The binder covers the N-terminal strand of 6-phosphogluconolactonase and the adjoining helices and loops near its C-terminus. This 81-residue minibinder pairs its first strand with the target strand and lays its first helix across a hydrophobic patch with a polar rim. All structures and binding outcomes here are computed predictions, not measurements.

Target sequence: MNMYQLHLYDTPIAMNTALATAIIANLQNAINLRDCASLAVSGGPNPVELFEILSKAQLAWEKVYITLVDERWVDKHHEDSNERLIHTHLLQNKAKAAHFISLKTVAENPYDGVDEIQARLEQLLPLPIDVLVLGMGDDGHTASLFPHAENLSKGLDMHSERMVIDMKPLTAPHDRISLTLPVILNSKHLYLQLSGRKQQQVLQQALAGINSNDMPIRAVLHQQKLPLQIYLAQ

Starting binder: MSDKLVKERSITITISTDNPDNNGLVLYAVNKVQQASTRLKDAGKTLLDSEGIEKVVKELQEKYGDLISVEEEIFDSERRQ

Here is the predicted structure of the unmutated complex.
């Protein structure tokens, strides 16, 4: 069965409050069933308010393992580091007790780090991922699965055993590391968080076509493996 | 936290099918509802005045039956005005 939900809100705060409630409920359920839970989140400015709401929520955070959906291959103190963003906004307050699993190594480039990161995820992250929250770029990328990038087809390959892949965006700064589509679509609860007019326009464009090389978010929109929960603030 | 509570409406559209051949319909319906939401915002309206969205959902339900359902909630939101 394929079930899409579109959750509409007038404001980002109403949307993020509702999304945080759904995330906490699913993490609590995982803790009740398995005594642990896993959460993968995207970076950028859009989820910051969501992170701050989550950070204050009541949960056994010491049983929660948090990783990223993607990362810029920069030092963890760099302004563009998603790890820095997570520590600043999410791993605060009550959520400070959560375990963070980095997608960065000491390797000079992400290609040389993918095997270490995969071993790290296999060892430390409860799998399948209980909650995964995606964003979307203006070019239709999600995670760091970028249009027309050399490794995009490998990142979208549902037969791959890779959990992570290096990515060199054609127009965006920094080399990246990204969770692969198999990992994303094997999660238990998949969310897409969107806000504002530009992201509404990109969503409309994505829904109007089928070519995932042009807009990788289409691989998530067109899949039939698990329900997609779209949270949209006007 | 918040200086003011305001009334808001949230709208959740569920589009489901047991038939994988209907996936194109699911995406079409999502797009039609999302477009109606955009038009509501462009008109300076909120989801409390959701007639345009309700009309699109009703039209989809008339064509596609129980594959499309809607739920709504009215709630107090923590937002500065």
């Amino acid at each position: 069965m394929n079930m899409y939900q579109l959750h509409l809100y007038d404001t980002p705060i109403a949307m993020n409050t509702a999304l945080a409630t759904a995330i906490i409920a699913n993490l609590q359920n995982a803790i009740n069933l398995r005594d642990c839970a896993s959460l993968a989140v995207s970076g950028g400015p859009n989820p910051v308010e969501l992170f701050e709401i989550l950070s204050k929520a009541q949960l056994a955070w010491e049983k929660v393992y948090i990783t990223l959906v993607d990362e810029r291959w920069v030092d963890k103190h760099h302004e563009d580091s998603n790890e820095r963003l997570i520590h600043t906004h999410l791993l605060q307050n009550k959520a400070k007790a959560a375990h963070f699993i980095s997608l960065k190594t000491v390797a000079e480039n992400p290609y040389d780090g993918v095997d270490e990161i995969q071993a790290r995820l296999e060892q430390l992250l409860p799998l399948p991922i209980d909650v995964l929250v995606l964003g979307m770029g203006d070019d239709g990328h999600t995670a760091s699965l970028f249009p027309h990038a050399e490794n995009l087809s490998k990142g979208l390959d549902m037969h791959s055993e890779r959990m992570v892949i290096d990515m060199k965006p054609l127009t965006a700064p920094h080399d990246r590391i990204s969770l692969t589509l198999p990992v994303i679509l094997n999660s238990k609860h998949l969310y897409l968080q969107l806000s504002g007019r530009k992201q509404q326009q990109v969503l409309q464009q994505a829904l109007a076509g089928i070519n995932s090389n042009d807009m990788p978010i289409r691989a998530v929109l067109h899949q039939q493996k698990l329900p997609l929960q779209i949270y949209l603030a006007q | 936290m918040s200086d003011k509570l305001v009334k808001e409406r949230s709208i959740t559209i569920t589009i489901s099918t047991d038939n994988p051949d209907n996936n194109g319909l699911v995406l079409y319906a999502v797009n039609k509802v999302q477009q109606a939401s955009t038009r509501l915002k462009d008109a300076g309206k909120t989801l409390l005045d959701s007639e345009g969205i309700e009309k699109v959902v009703k039209e989809l339900q008339e064509k596609y039956g129980d594959l499309i359902s809607v739920e709504e909630e009215i709630f107090d939101s923590e937002r500065r005005q």

Each trial applies two edits to the best binder so far, called the incumbent, and they carry forward only if the variant outranks it.

Trial 1 combines p.Glu8Tyr and p.Ile13Asn in the first strand. Binder Glu8 hydrogen-bonds to target Thr11 near the like-charged Asp10, while binder Ile13 pairs backbones with target Leu6. The predicted verdict is strongly detrimental. No reliable pose emerges, so contacts cannot explain the result, although asparagine's low strand propensity may weaken the pairing.

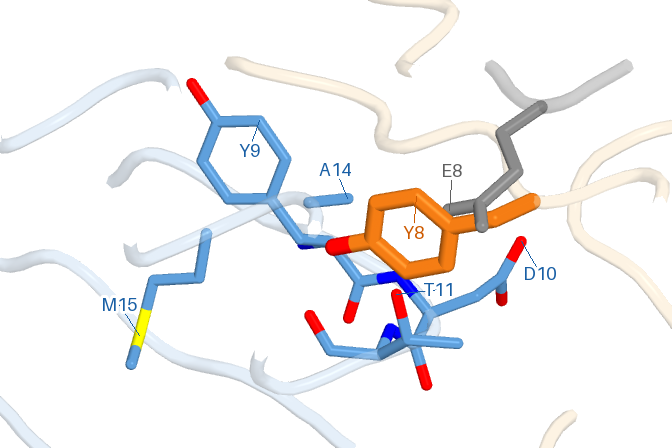
The p.Glu8Tyr variant is laid onto the earlier pose, with the old side chain gray, the new one orange, and target Tyr9, Asp10, Thr11, Ala14 and Met15 blue. Throughout, dashed lines are the polar contacts of just the one model drawn; some don't hold up in repeat predictions, and the text doesn't count them.

Trial 2 makes p.Glu8Arg, again beside target Asp10 and Thr11, and p.Ser16Ala, where the strand serine rests on target Met3. Taken together, the edits appear to disfavor predicted binding. Binder Arg8 meets target Ala14 without forming a salt bridge, and binder Ala16 only grazes the target's N-terminus. Binder Pro20 and Asn23 lose contact with target Qln224's loop, but the cause of the decline is uncertain.

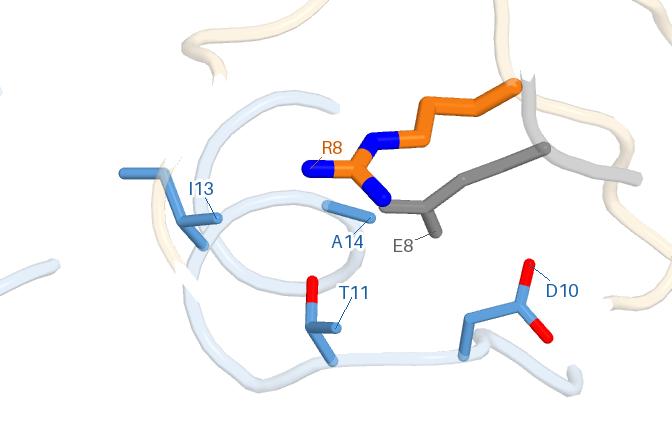
The p.Glu8Arg site is shown with target Asp10, Thr11, Ile13 and Ala14.

Trial 3 repeats p.Ser16Ala with p.Leu27Phe, replacing a helix leucine nestled among target Tyr4, Leu207, Leu221 and His222. Set against the incumbent, modelled binding is indistinguishable. Binder Ala16 touches target Met1, and the phenylalanine retains target Leu207 and His222, perhaps enough hydrophobic cover. The alanine's tolerance here casts suspicion on the arginine in trial 2.

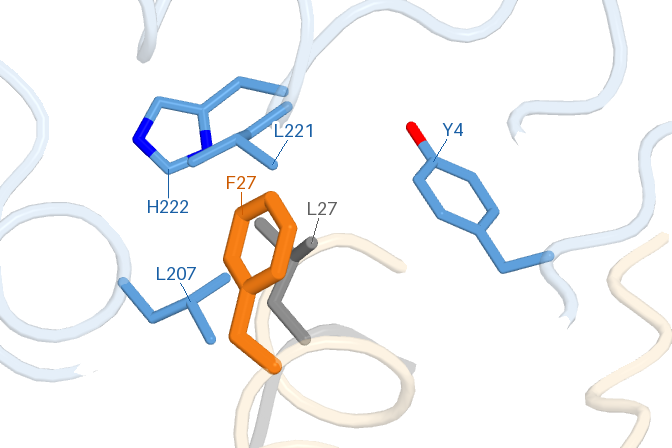
The p.Leu27Phe site is shown with target Tyr4, Leu207, Leu221 and His222.

Trial 4 places p.Val30Met and p.Gln35Tyr in the first helix. The valine scarcely reaches target Leu6, Leu207 and Ile230, and the glutamine lies against target Gln204. The computed verdict is inconsequential. The methionine packs against target Tyr4, Leu207 and Ile230, and the tyrosine keeps the glutamine's partner. Lost hydrogen bonds to target Gln200 and Gln234 may offset the added packing.

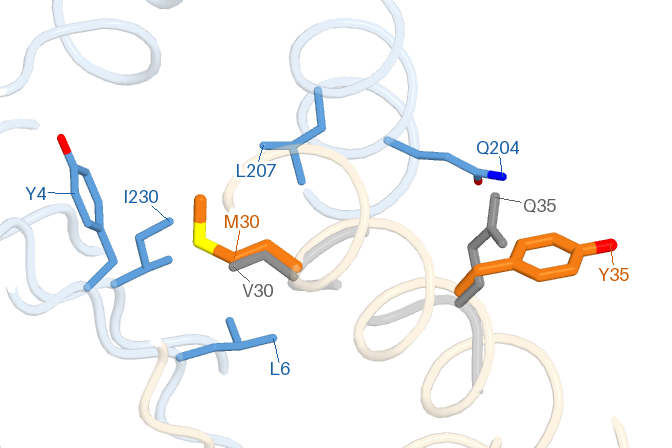
The p.Val30Met and p.Gln35Tyr sites appear with target Tyr4, Leu6, Gln204, Leu207 and Ile230.

Trial 5 introduces p.Ser16Asn and p.Thr46Asn, at strand and loop positions touching target Met3 and Asp10, respectively. As a pair, they appear binding-neutral in the model. Binder Asn16 shifts to target Met1 and binder Asn46 largely releases target Asp10, suggesting that neither original contact is essential.

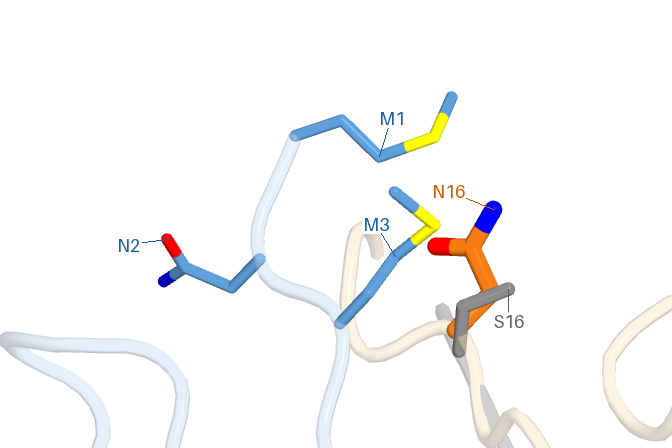
The p.Ser16Asn site is shown with target Met1, Asn2 and Met3.

Trial 6 makes p.Ile11Tyr and p.Ile15Phe, at strand residues that pair backbones with target Leu8 and Tyr4, respectively. Compared with the incumbent, predicted binding is superior, and both edits carry forward. Each residue keeps its backbone bond and adds side-chain packing on the same partner, while binder Asn31 gains a hydrogen bond to the backbone of target Gln204. Fuller burial of the paired strands probably helps, though neither edit is isolated.

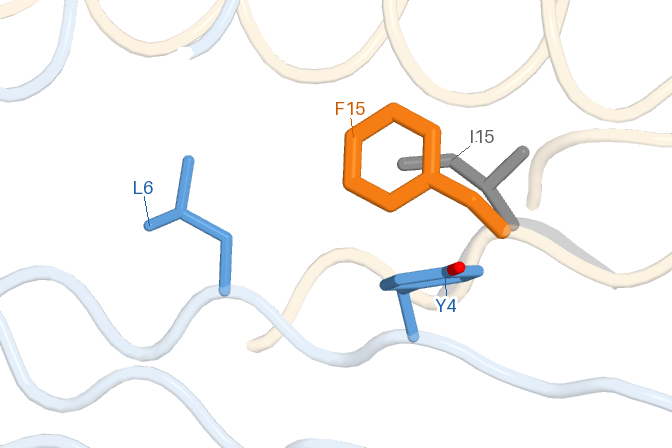
The p.Ile15Phe site is shown with target Tyr4 and Leu6.

Trial 7 combines p.Asp18Ile and p.Asn23His. The loop aspartate touches target Met1; the helix asparagine hydrogen-bonds to target Tyr4 and the His222 backbone and rests on Gln224. The modelled verdict is strongly detrimental. The isoleucine keeps the aspartate's partner, while the histidine bonds to the backbones of target Leu221 and His222 but releases Tyr4. A ring may fit poorly here, though the contacts hardly explain so large a decline.

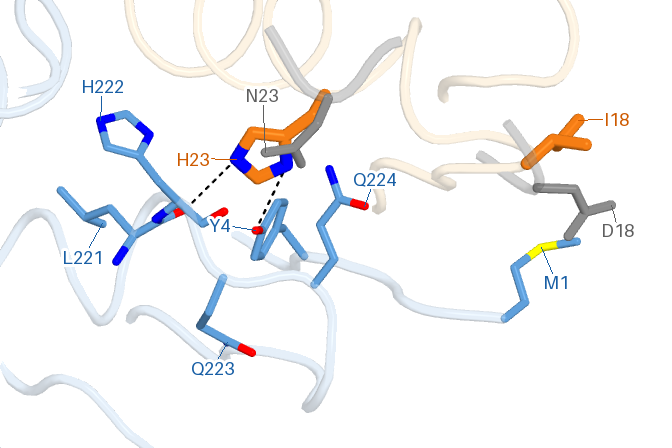
The p.Asn23His and p.Asp18Ile sites appear with target Met1, Tyr4 and Leu221 through Gln224.

Trial 8 makes p.Arg9Met, at a strand position skirting target Leu8 and Asp10, and p.Asn31Val, where the helix asparagine bonds to target Gln204 and touches Leu207. Together, they appear to disfavor computed binding. The methionine stays peripheral, and the valine retains only packing on target Gln204. Its side chain cannot hydrogen-bond, a plausible source of the loss.

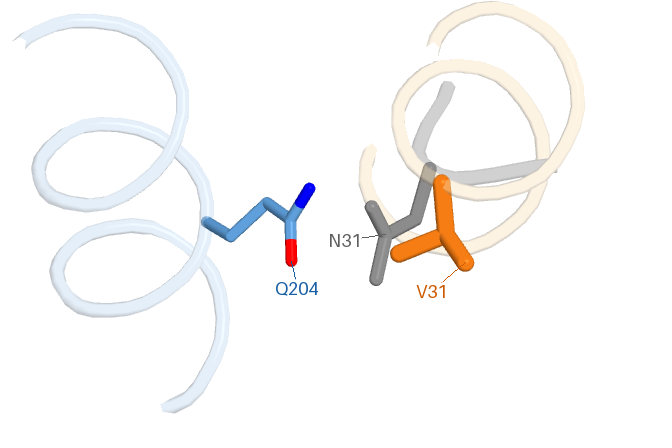
The p.Asn31Val site appears with target Gln204, the old binder laid onto the new pose.

Trial 9 pairs p.Glu8His, beside target Asp10 and Thr11, with p.Leu47Arg. The loop leucine covers target Leu8, Tyr9 and Asp10, and its backbone bonds to that aspartate. Against the incumbent, predicted binding is far inferior. The histidine bonds to target Asp10, but the arginine makes little contact, the pose shifts, and binder Thr17 unpairs from target Asn2. Losing a hydrophobic anchor may be what unsettles the interface.

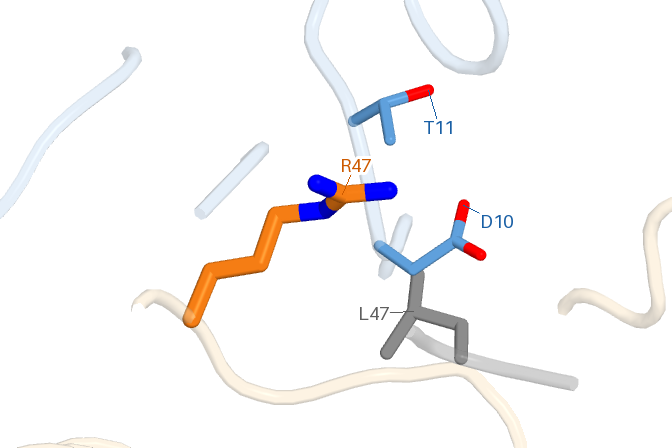
The p.Leu47Arg site appears with target Asp10 and Thr11, the old binder laid onto the new pose.

Trial 10 introduces p.Asn23Phe, replacing the link to target Tyr4, His222 and Gln224, and p.Ile53Val, at a second-helix position that grazes target Leu8. The predicted verdict is strongly detrimental. The phenylalanine only brushes target Leu207, the valine has no stable target contact, and pairing with target Asn2 is lost. Alongside trial 7, this suggests that binder position 23 accommodates rings poorly.

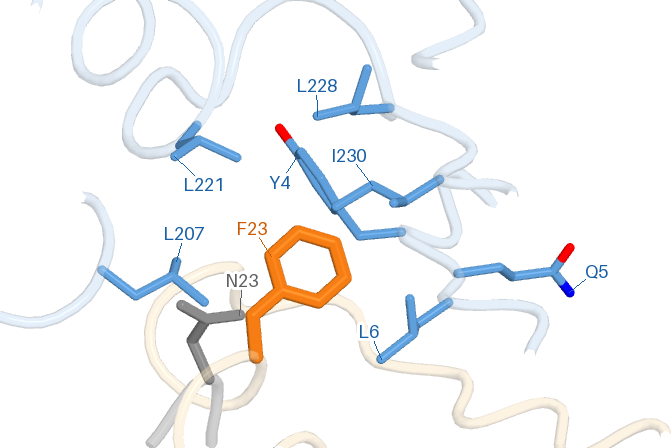
The p.Asn23Phe site appears with target residues including Tyr4, Leu6, Leu207 and Leu221, the old binder laid onto the new pose.

Trial 11 makes p.Thr17Phe, where the strand pairs with target Asn2, and p.Asn31Thr, at the contact with target Gln204 and Leu207. Jointly, they appear to disfavor modelled binding. The phenylalanine trades backbone pairing for packing on target Met3 and Gln224, and binder Thr31 hardly reaches target Gln204. Either lost hydrogen bond could matter; threonine is polar but probably too short to replace the amide.

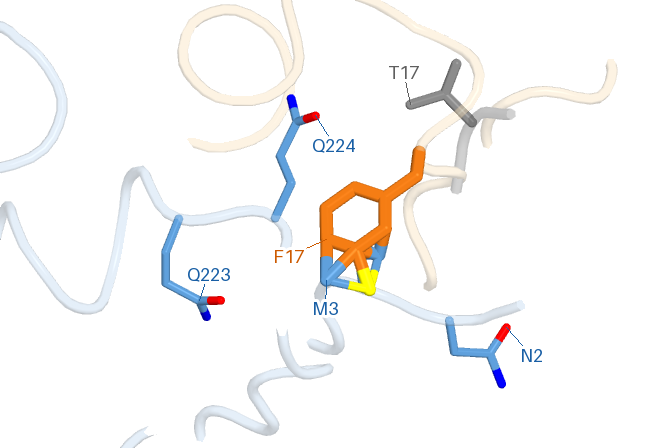
The p.Thr17Phe site is shown with target Asn2, Met3, Gln223 and Gln224.

Trial 12 combines p.Ser10Arg, at a strand contact with target Tyr9, and p.Leu27Glu, in the pocket formed by target Tyr4, Leu207, Leu221 and His222. Set against the incumbent, computed binding is far inferior. The arginine bonds to target Tyr9 and touches His7, but the glutamate abandons the pocket, merely grazing target Gln204. The cost of burying a charge is the likely reason.

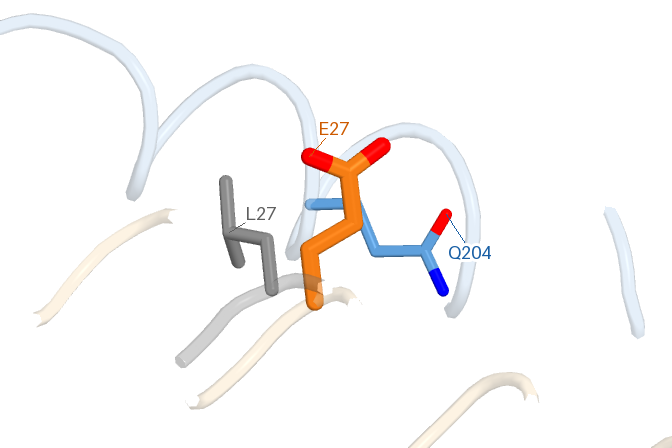
The p.Leu27Glu site appears with target Gln204, the old binder laid onto the new pose.

Trial 13 makes p.Tyr11Ile, restoring the starting residue opposite target Leu8, and p.Val30Ile, where the valine now rests on target Leu207. The predicted verdict is beneficial, and this variant becomes the incumbent. Binder Ile11 keeps the backbone bond but loses the tyrosine's packing, while binder Ile30 spans target Tyr4 and Leu207. Its extra carbon plausibly fills a gap. Methionine also reaches both in trial 4 without a gain, so shape or the accompanying residues may matter.

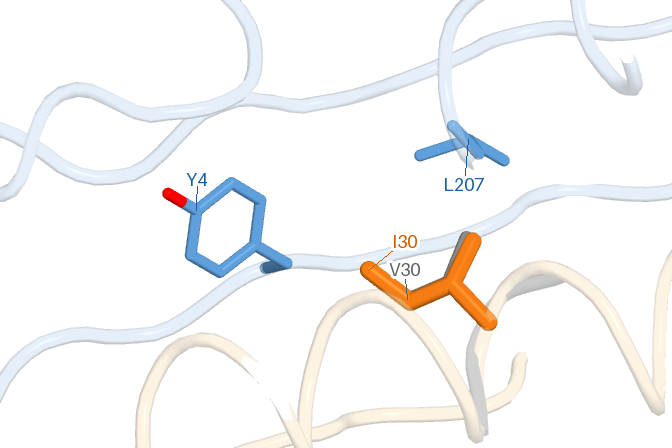
The p.Val30Ile site is shown with target Tyr4 and Leu207.

Trial 14 pairs p.Pro20Leu with p.Lys41Leu. The loop proline skims target Gln224, and the helix lysine lies against target Gln234. Taken together, the edits appear to disfavor predicted binding strongly. Binder Leu20 engages target Gln224 and binder Leu41 adds target Arg197, yet binder Asn31 loses its hold on target Gln204. The local contacts do not explain the decline; a looser loop or a nonpolar group on the polar rim might.

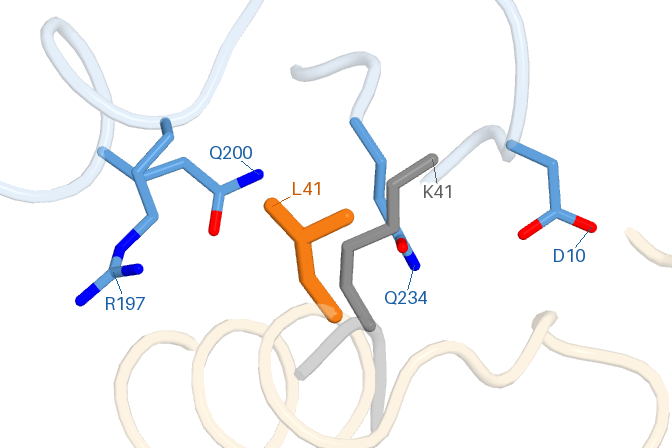
The p.Lys41Leu site is shown with target Asp10, Arg197, Gln200 and Gln234.

Trial 15 introduces p.Ile13Val and p.Asn23Gln. The isoleucine pairs with target Leu6 and touches Leu8; the asparagine engages target His222 and Gln224. Compared with the incumbent, modelled binding is indistinguishable. The valine keeps the backbone pairing as binder Ile11 takes over packing on target Leu8. The glutamine bonds to target Tyr4 and the Gln223 backbone, perhaps compensating as binder Phe15 and Val26 leave that tyrosine.

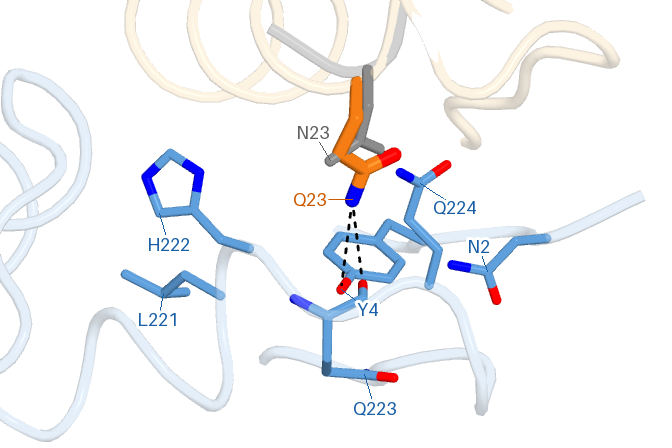
The p.Asn23Gln site is shown with target Asn2, Tyr4 and Leu221 through Gln224.

Trial 16 repeats p.Ile13Val with p.Ser37Tyr, replacing a helix serine that touches target Leu8 and bonds to Gln234. The computed verdict is inconsequential. The valine again preserves pairing, while the tyrosine packs against target Leu8, Gln200, Leu232 and Ala233 and bonds to the backbones of target Tyr9 and Gln234. The contacts do not explain why this broader footprint brings no gain.

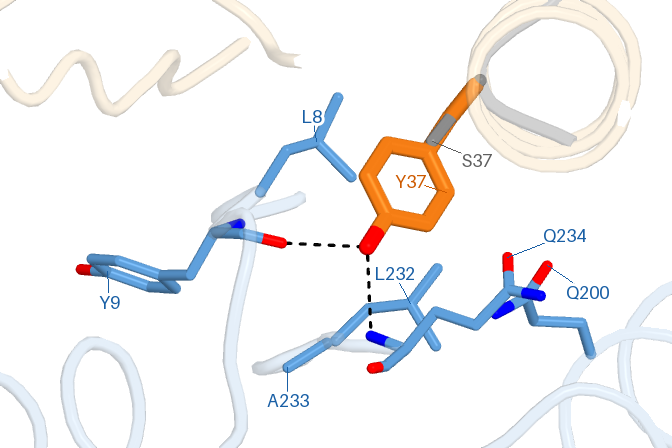
The p.Ser37Tyr site is shown with target Leu8, Tyr9, Gln200 and Leu232 through Gln234.

The best design of the series is the trial 13 variant, which differs from the start by p.Ile15Phe and p.Val30Ile. Its predicted binding is far better than the start's, and its interface is modelled with confidence.

Final binder: MSDKLVKERSITITFSTDNPDNNGLVLYAINKVQQASTRLKDAGKTLLDSEGIEKVVKELQEKYGDLISVEEEIFDSERRQ

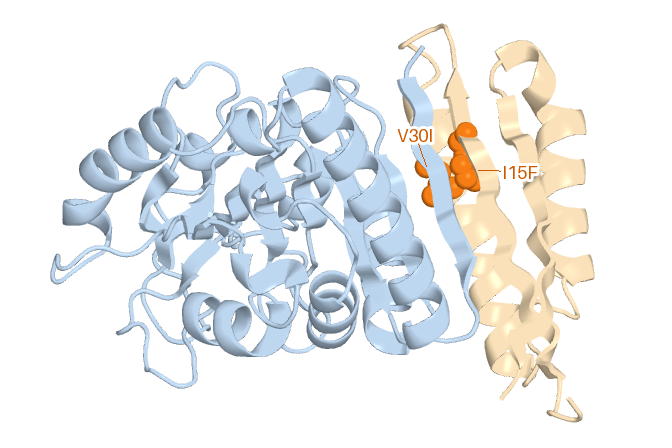
The final complex shows the target in pale blue and the binder in pale orange, with side chains that differ from the start as orange spheres.

The predictions favor a binder strand that pairs with the target from Asn2 to Leu8 through binder positions 11, 13, 15 and 17. Because edits come in pairs, individual preferences remain inferences: isoleucine or tyrosine at 11, a beta-branched hydrophobic residue at 13, phenylalanine at 15 and threonine at 17. On the binder helix, they favor leucine or phenylalanine at 27 and isoleucine at 30 over the patch around target Tyr4 and Leu207. Flanking these, an amide at binder position 23 reaches the backbone around target His222, and binder Asn31 reaches that of target Gln204. In the binder loop, Leu47 covers target Leu8 and Tyr9.

The predictions disfavor variants with charge at binder positions 27 or 47, rings at 23, short branched residues at 31 or asparagine at 13. They also counsel caution in replacing binder Glu8, Pro20 or Lys41. Binder positions 16, 35, 37 and 46 appear more permissive, and extra contacts alone do not ensure better predicted binding.